Scientist: The target is glucose-1-phosphate adenylyltransferase from Chloroflexota, possibly a single domain of it: MQLTNAADLLALNRHYLTTGGDTPQLAPRTVGQHTHLITPLRIEEGTTIGPGCVIGPRVYIERNCRIGADVLIKDAVILRDTVIEDGKQVVGEVVS

The starting binder is a nanobody, numbered sequentially along the chain: QVQLVESGGGLVQAGGSLRLSCAASGFTYRIDAMAWYRQAPGKEREWVAAIIIYVDFIRYADSVKGRFTISRDNAKNTVYLQMNSLKPEDTAVYYCNVIAETSPYRTSQYWGQGTQVTVSA

Here is the predicted structure of the unmutated complex.
């Protein structure tokens, strides 16, 4: 499979997360109060997550992302060095 | 077919109250979240309040905390926004947003057409 579009990456992400276990890899350094982390989920080093978020299931967040307050992420891939502003909802997509 | 029908907008004086409703129908799979957004002329759409149903969690934007209350009626798949102590800066088109599963591994967003709220000084 050639990974040339968002649909291919989302399909690979779902396969990888569901077959690779549901333990979060590399816990985030900063996770705000009242944030829910729902497996399967992978969050790479350097990513910070604000308060009041709901992250997962089936979410992969690459390194050095900044996730704001009150964000919902489900069925998604967040590519490295991405900023997600407060109150955003990222569902069924790849964001860079 | 999915439908989101908003109602309850209108013109109100500052300090007044309005209650918005959004009735959701036609969803086959679980509704994960219901939310309100708003967009004032010349501004980007901004989040107001959300109910994240699958973790039973309610959040508000700082600009509306203490004044607005989001709630829902599970039996009717309807979300409400009670808006009290309204200010002219609350003037906007208010949009209903629904996050729902569309298949075992796919989640999508749905938007209503919006309802106008105008708060006069």
């Amino acid at each position: 499979m050639q990974l040339t579009n968002a649909a291919d990456l989302l399909a690979l992400n779902r396969h990888y997360l569901t077959t690779g276990g549901d333990t979060p890899q590399l816990a985030p350094r900063t996770v705000g109060q009242h944030t829910h982390l729902i497996t399967p989920l992978r969050i790479e080093e350097g990513t910070t997550i604000g308060p009041g978020c709901v992250i997962g299931p089936r979410v992969y967040i690459e390194r050095n992302c900044r996730i704001g307050a009150d964000v919902l992420i489900k069925d998604a891939v967040i590519l490295r060095d991405t900023v997600i502003e407060d109150g955003k909802q990222v569902v069924g997509e790849v964001v860079s | 077919q999915v439908q989101l029908v908003e109602s309850g907008g209108g013109l109100v004086q500052a300090g007044g109250s309005l209650r918005l409703s959004c009735a959701a129908s036609g969803f086959t799979y679980r509704i994960d979240a219901m939310a309100w957004y708003r967009q004032a002329p010349g501004k980007e759409r901004e989040w107001v309040a959300a109910i994240i149903i699958y973790v039973d969690f309610i959040r508000y934007a700082d600009s509306v905390k203490g004044r607005f209350t989001i709630s829902r009626d599970n039996a009717k798949n309807t979300v409400y926004l009670q808006m009290n102590s309204l200010k002219p800066e609350d003037t906007a088109v208010y949009y209903c947003n629904v996050i729902a599963e569309t298949s075992p591994y796919r989640t999508s967003q749905y938007w209503g057409q919006g309802t106008q709220v105008t708060v006069s000084a």

Colleague: All structures and outcomes here are computed predictions, plausible but never measured.

Scientist: What does swapping the binder's phenylalanine 57 to serine, in CDR2, do to binding?

Colleague: Predicted binding is about the same. Phe57 lies against the target's His36, Gly52 and Val54, whereas serine only grazes His36, so that ring packing seems dispensable. The starting design remains the running best.

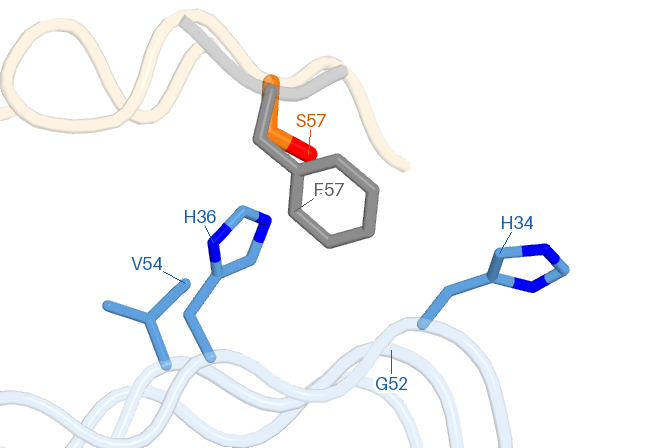
Phenylalanine 57 to serine near target His36, Gly52 and Val54, with the old side chain gray, the new one orange and target residues blue. These views use one predicted model apiece and draw its polar contacts as dashes; some don't hold up in repeat predictions, and the text doesn't count them.

Scientist: Would asparagine 97 to glutamate, in CDR3, make the binder better or worse?

Colleague: Far worse, the model predicts. Asn97 hydrogen-bonds to the target's Gln89. The glutamate candidate has no reliable placement, so I can only infer that a longer, charged side chain fits badly here.

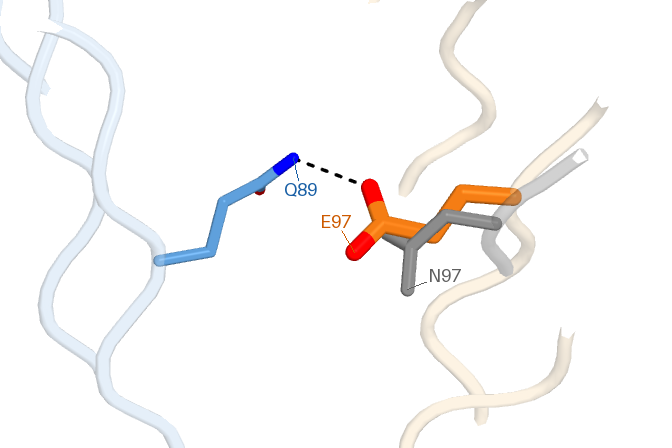
Asparagine 97 to glutamate near target Gln89.

Scientist: Any binding penalty from phenylalanine 57 to tyrosine, with threonine 107 to serine and serine 108 to alanine in CDR3?

Colleague: None; a gain is predicted, and this becomes the running best. Tyr57 preserves the ring's packing. Ser107 keeps threonine's hydrogen bonds to the target's Lys74 and Asp75 but no longer packs against Lys74 or Val91, and position 108 still just brushes Val91. The binder's Gln109 gains a hydrogen bond to target Gln89. No single swap can take the credit.

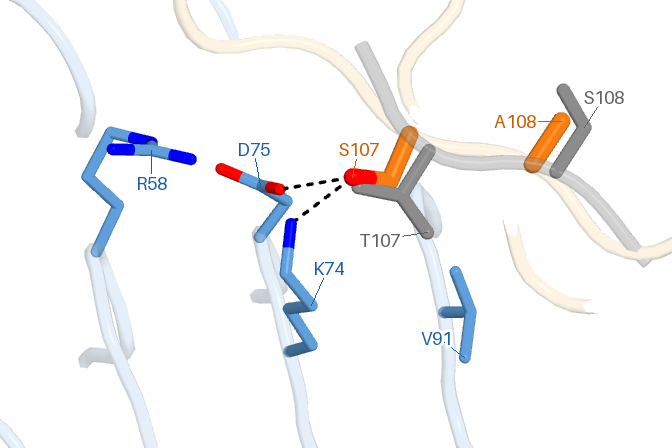
Threonine 107 to serine and serine 108 to alanine near target Lys74, Asp75 and Val91.

Scientist: What would you anticipate from valine 55 to leucine, in CDR2?

Colleague: A large decline in predicted binding. Leucine meets the same target residues, His36, Ile38 and Val54, but the binder's Tyr54 loses target Pro57, and its Arg59 loses a hydrogen bond to the backbone of target Asp70. The extra bulk may push the loop out of place.

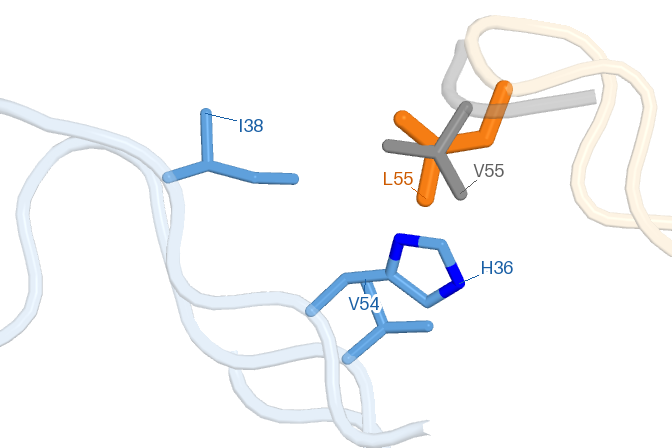
Valine 55 to leucine near target His36, Ile38 and Val54.

Scientist: Would tyrosine 54 to aspartate, also in CDR2, count as affinity maturation?

Colleague: No, predicted affinity stays flat. Tyr54 rests against the target's Val54, Gly56, Pro57 and Lys74 and hydrogen-bonds to the Gly56 backbone. Aspartate trades all that for a salt bridge to Lys74, while the binder's Asp32 and Glu101 lose theirs. New hydrogen bonds from CDR3 may help balance the exchange. The running best keeps tyrosine.

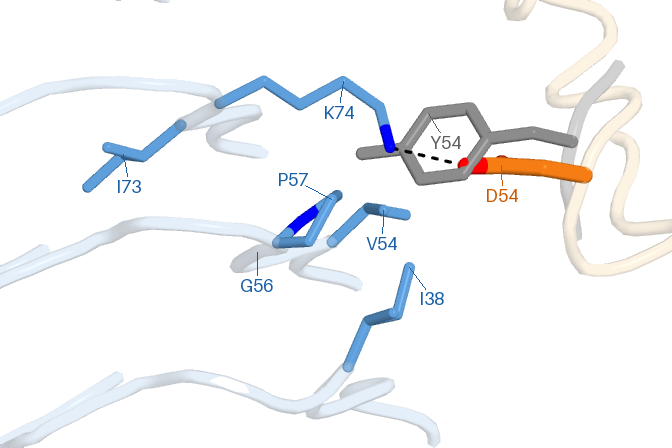
Tyrosine 54 to aspartate near target Val54, Gly56, Pro57 and Lys74.

Scientist: And what is the consequence of tyrosine 54 to methionine?

Colleague: Modelled binding becomes weaker. Methionine touches the target's Ile38 and Lys74, but offers neither tyrosine's hydrogen bond nor aspartate's salt bridge. Hydrophobic contact alone apparently falls short.

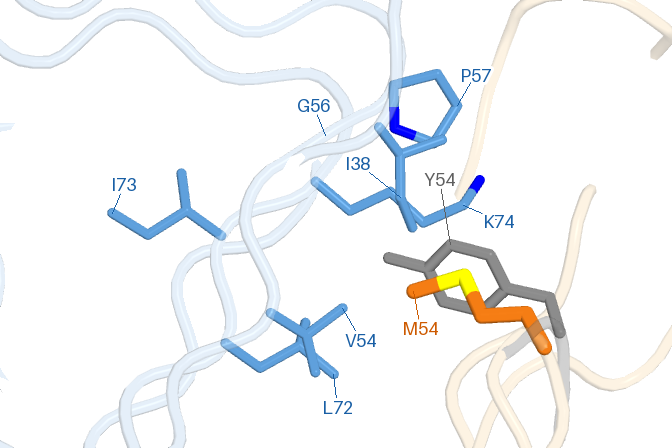
Tyrosine 54 to methionine near target Ile38, Gly56 and Lys74.

Scientist: Would valine 55 to serine, tyrosine 57 to serine and CDR3's isoleucine 99 to threonine together help or hurt?

Colleague: They are predicted to hurt badly. Ser55 scarcely reaches the target patch that valine covers, Ser57 makes no lasting contact, and the binder's Tyr54 loses its hydrogen bond. Thr99 still meets the target's Leu72 and Val91 and hydrogen-bonds to Gln89. Since serine alone is tolerated at 57, I suspect the lost packing at 55, though nothing isolates it.

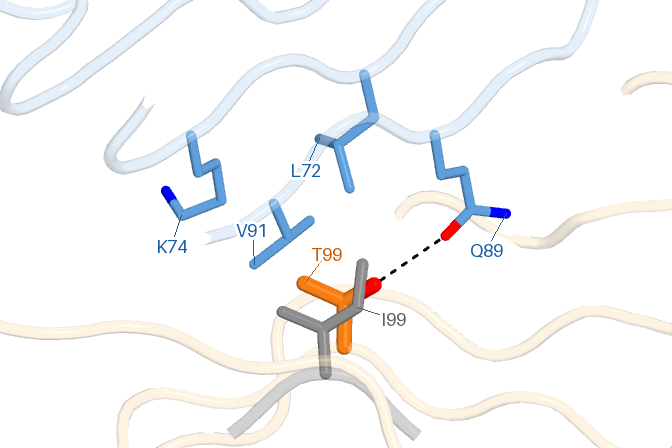
Isoleucine 99 to threonine near target Leu72, Gln89 and Val91.

Scientist: Is there a cost to tyrosine 105 to glutamate, in CDR3?

Colleague: None is predicted, and no bonus, so tyrosine stays. Tyr105 leans on the target's Arg14 and Arg58, and glutamate keeps only Arg58. An acid might suit those positive neighbours, but no salt bridge appears.

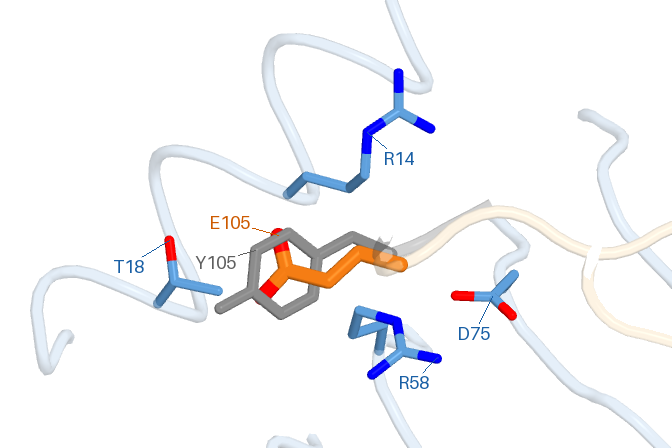
Tyrosine 105 to glutamate near target Arg14 and Arg58.

Scientist: If you tried tyrosine 54 to histidine, what would you expect?

Colleague: A steep drop in predicted binding. The model cannot place this candidate with confidence, so contacts offer no explanation. A smaller polar ring seems a poor stand-in for tyrosine.

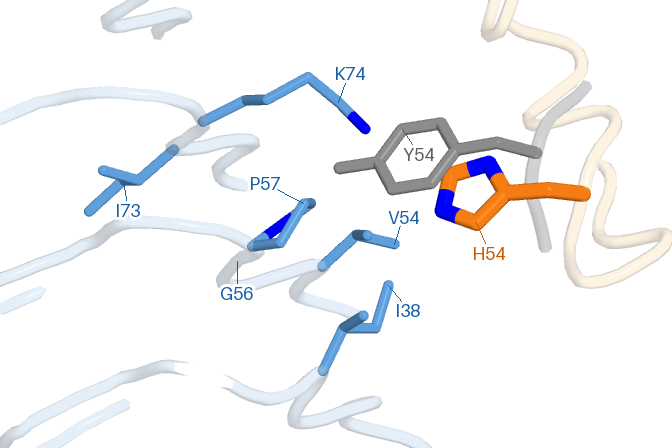
Tyrosine 54 to histidine near target Val54, Gly56, Pro57 and Lys74.

Scientist: Does affinity mature with arginine 59 to isoleucine in CDR2, plus tyrosine 105 to glutamine and arginine 106 to tyrosine in CDR3?

Colleague: No, predicted affinity erodes sharply. In the running best, Arg59 hydrogen-bonds to the backbone of target Asp70, while Tyr105 and Arg106 both touch target Arg14. Isoleucine's side chain cannot make that bond, but with no trustworthy binding position I can't apportion blame.

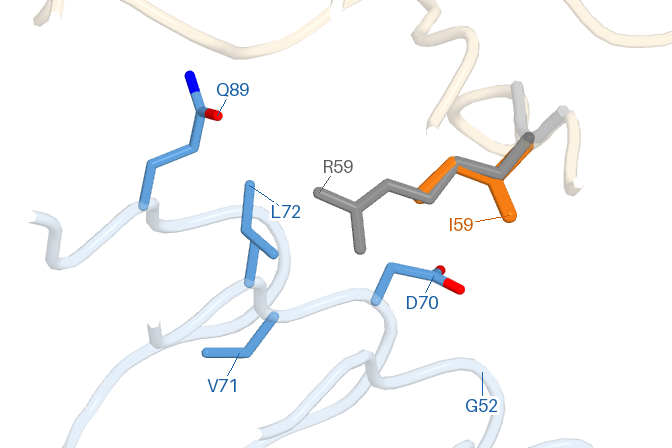
Arginine 59 to isoleucine near target Gly52, Asp70 and Leu72.

Scientist: What follows from arginine 59 to glycine, tyrosine 105 to asparagine and arginine 106 to glutamine?

Colleague: Weaker predicted binding. Asn105 hydrogen-bonds to the target's Arg58, and Gln106 touches target Arg14 without arginine's charge repulsion. Both look helpful, but Gly59 lets go of target Asp70, and the binder's Gln109 loses a hydrogen bond to target Gln89. Those losses may outweigh the gains.

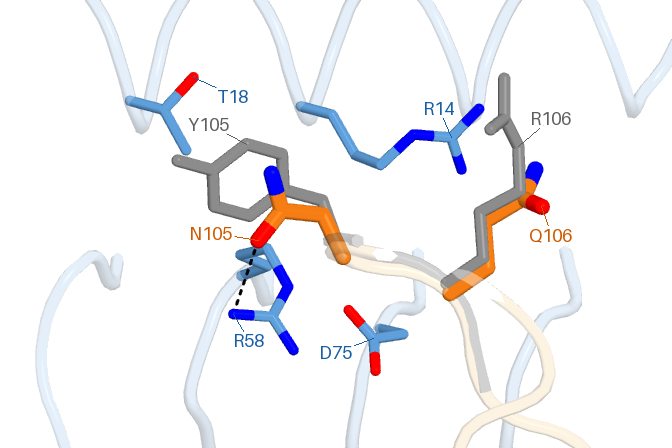
Tyrosine 105 to asparagine and arginine 106 to glutamine near target Arg14 and Arg58.

Scientist: Would tyrosine 54 to leucine be better or worse?

Colleague: Much worse, by prediction. Leucine reaches only the target's Ile38, abandoning the Gly56 hydrogen bond and Lys74. Both tolerated residues, tyrosine and aspartate, make a polar bond here, which may be what this position needs.

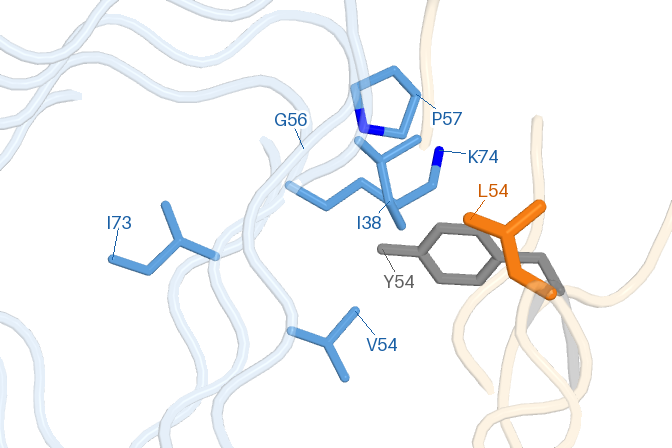
Tyrosine 54 to leucine near target Ile38, Gly56 and Lys74.

Scientist: Any penalty for alanine 35 to serine, in CDR1?

Colleague: None; it's a predicted bonus, and the new running best. Alanine hardly reaches the target's Gln89, whereas serine hydrogen-bonds to it. The hydroxyl probably helps by giving that amide another partner while adding little bulk.

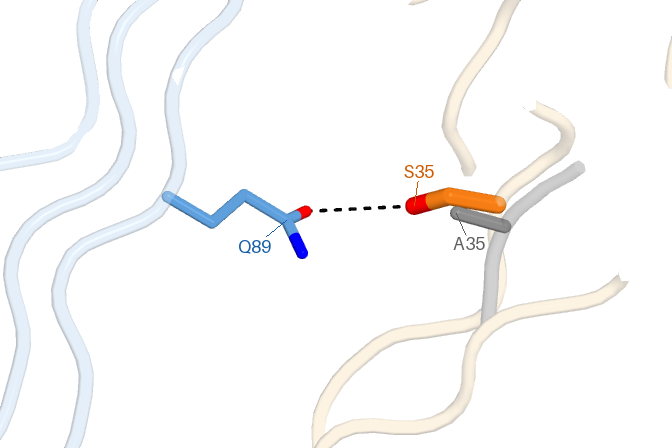
Alanine 35 to serine near target Gln89.

Scientist: What would you anticipate from tyrosine 57 to serine on this background?

Colleague: Essentially no change in predicted binding. The ring's contacts with the target's His36, Gly52 and Val54 vanish, as does the hydrogen bond from binder Arg59 to the target's Asp70 backbone. Position 57 again looks forgiving, though the running best retains tyrosine.

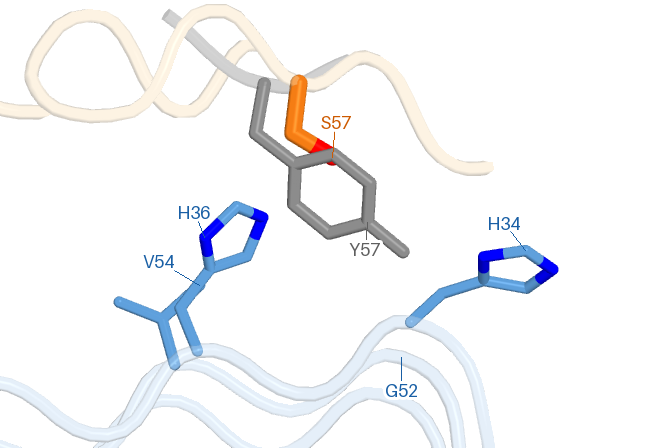
Tyrosine 57 to serine near target His36, Gly52 and Val54.

Scientist: Would isoleucine 99 to valine be affinity-maturing?

Colleague: Yes, predicted affinity improves, making this the running best. Valine keeps the target's Leu72 and Val91 but withdraws from Gln89. Across the interface, the binder's Tyr54 picks up target Leu72 as its Ile52 lets go, and its Tyr57 hydrogen-bonds to the target's His34 backbone. The binder's Arg59 exchanges hydrogen bonds to the target backbone for a salt bridge with Asp70. The shorter side chain may let the binder settle more comfortably.

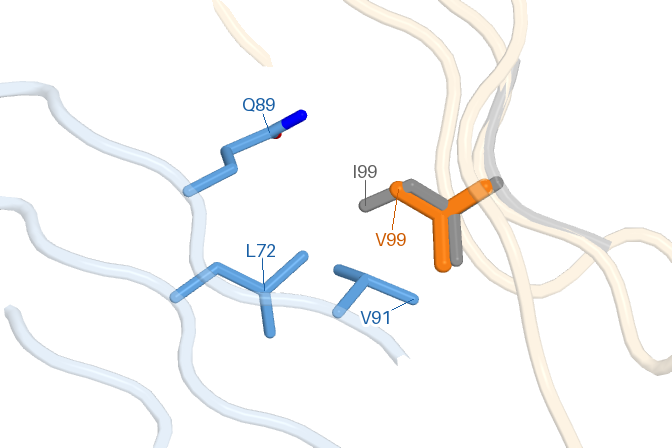
Isoleucine 99 to valine near target Leu72, Gln89 and Val91.

Scientist: How does binding respond to isoleucine 52 to lysine, tyrosine 54 to histidine and arginine 59 to serine, all in CDR2?

Colleague: It weakens in the model. Lys52 keeps the contact with target Val54, adds Leu72 and hydrogen-bonds to the Asp70 backbone. However, His54 holds no stable contact, Ser59 forfeits the salt bridge, and the binder's Val55 slips off target Ile38 and Val54. Histidine also fares poorly alone, so it is a likely contributor.

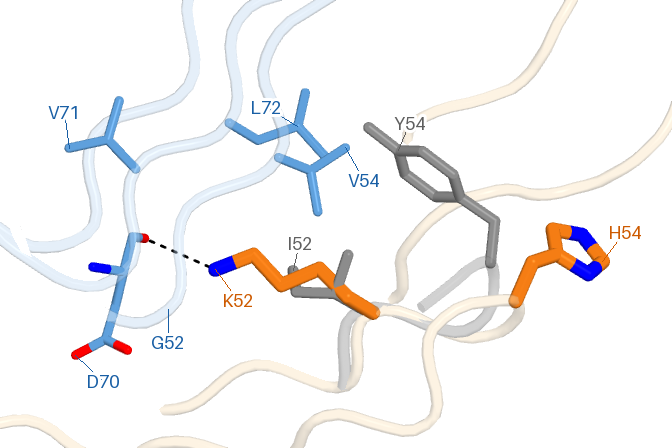
Tyrosine 54 to histidine and isoleucine 52 to lysine near target Val54, Asp70 and Leu72, with the old binder overlaid on the new pose.

Scientist: Is the binder better or worse with tyrosine 57 to leucine, valine 99 to leucine and tyrosine 105 to arginine?

Colleague: Worse, the model suggests. Of its target partners, position 57 retains only His36. Leu99 meets the same target residues as valine with more bulk, and Arg105 loses target Arg14 while bringing positive charge beside target Arg58. Crowding or repulsion could be responsible, but the swaps can't be separated.

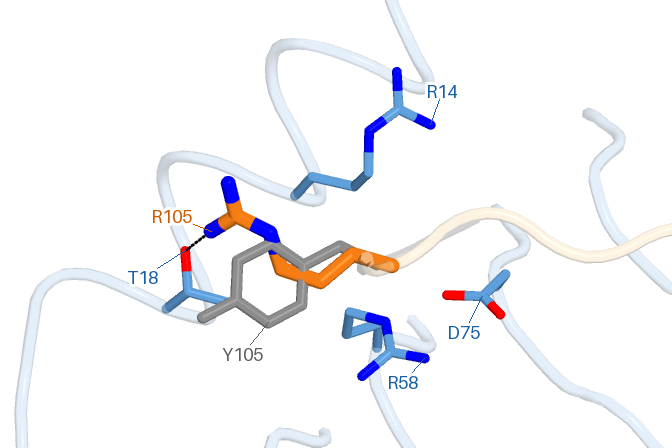
Tyrosine 105 to arginine near target Arg14 and Arg58.

Scientist: Any penalty from serine 35 to asparagine, tyrosine 57 to isoleucine and alanine 108 to tyrosine?

Colleague: Yes, a penalty is predicted. Asn35 still hydrogen-bonds to the target's Gln89, Ile57 keeps only His36, and Tyr108 merely skims Val91 despite its size. The binder's Tyr37, Tyr54 and Val55 each lose some packing, and its Glu101 nears the like-charged target Asp75. That suggests a shifted fit, with no clear culprit.

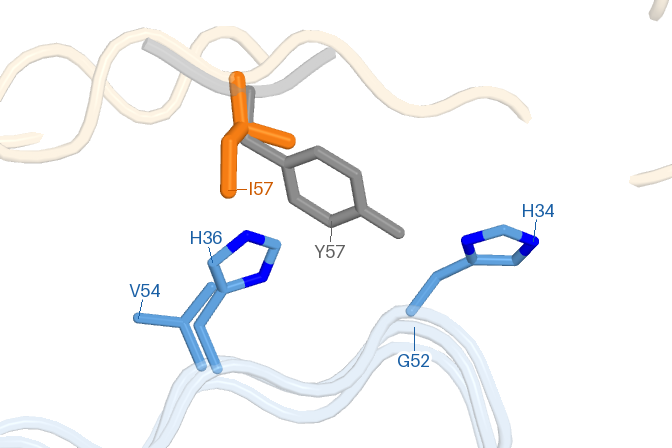
Tyrosine 57 to isoleucine near target His34, His36, Gly52 and Val54.

Scientist: What would you expect from tyrosine 57 to glutamate?

Colleague: Little change in predicted binding, so tyrosine stays. Glutamate gives up the target's Gly52 and Val54 but hydrogen-bonds to His36, and the binder's Arg59 takes over the bond to the target's His34 backbone. Those replacements may offset the missing ring.

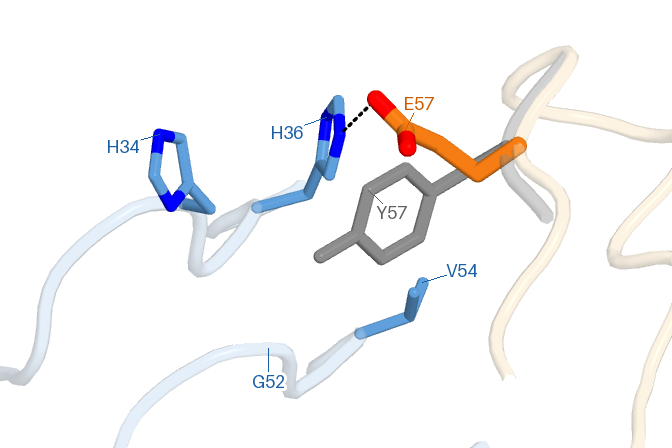
Tyrosine 57 to glutamate near target His34, His36, Gly52 and Val54.

Scientist: Which design comes out best overall?

Colleague: The one carrying alanine 35 to serine, phenylalanine 57 to tyrosine, isoleucine 99 to valine, threonine 107 to serine and serine 108 to alanine. It is predicted to bind far better than the start, with a confidently modelled interface. Its sequence is: QVQLVESGGGLVQAGGSLRLSCAASGFTYRIDAMSWYRQAPGKEREWVAAIIIYVDYIRYADSVKGRFTISRDNAKNTVYLQMNSLKPEDTAVYYCNVVAETSPYRSAQYWGQGTQVTVSA

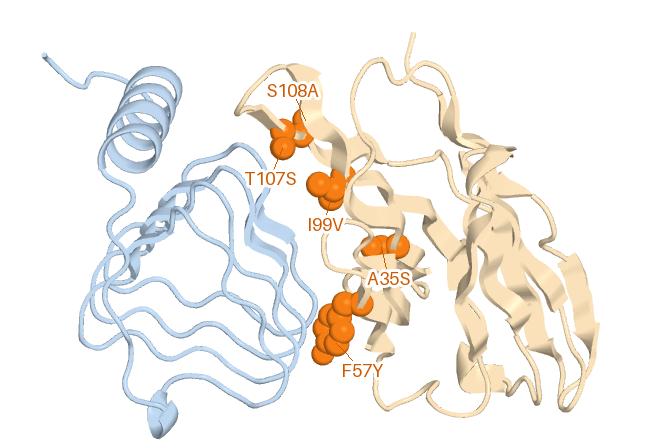
The whole final complex, with the target pale blue, the binder pale orange and the side chains that differ from the start as orange spheres.

Scientist: So what does this target want from a binder?

Colleague: The predictions favor neutral polar partners around the target's Gln89, supplied by the binder's Ser35, Asn97 and Gln109. They favor compact hydrophobic residues too: binder Val55 against target His36, Ile38 and Val54, and binder Val99 against target Leu72 and Val91.

Binder position 54 does well with tyrosine, which combines packing with a bond to the target's Gly56 backbone, and about equally with aspartate, which pairs with target Lys74. The binder's Arg59, facing target Asp70, seems worth keeping, although it is only ever replaced alongside other swaps. In the final model, binder Asp32, Glu101 and Ser107 engage target Lys74, and framework Tyr37 and Trp47 meet target Gly87, though their individual worth is unknown.

Binder position 57 tolerates serine or glutamate, and 105 tolerates glutamate. The predictions argue against glutamate at 97, leucine at 55, and methionine, leucine or histidine at 54.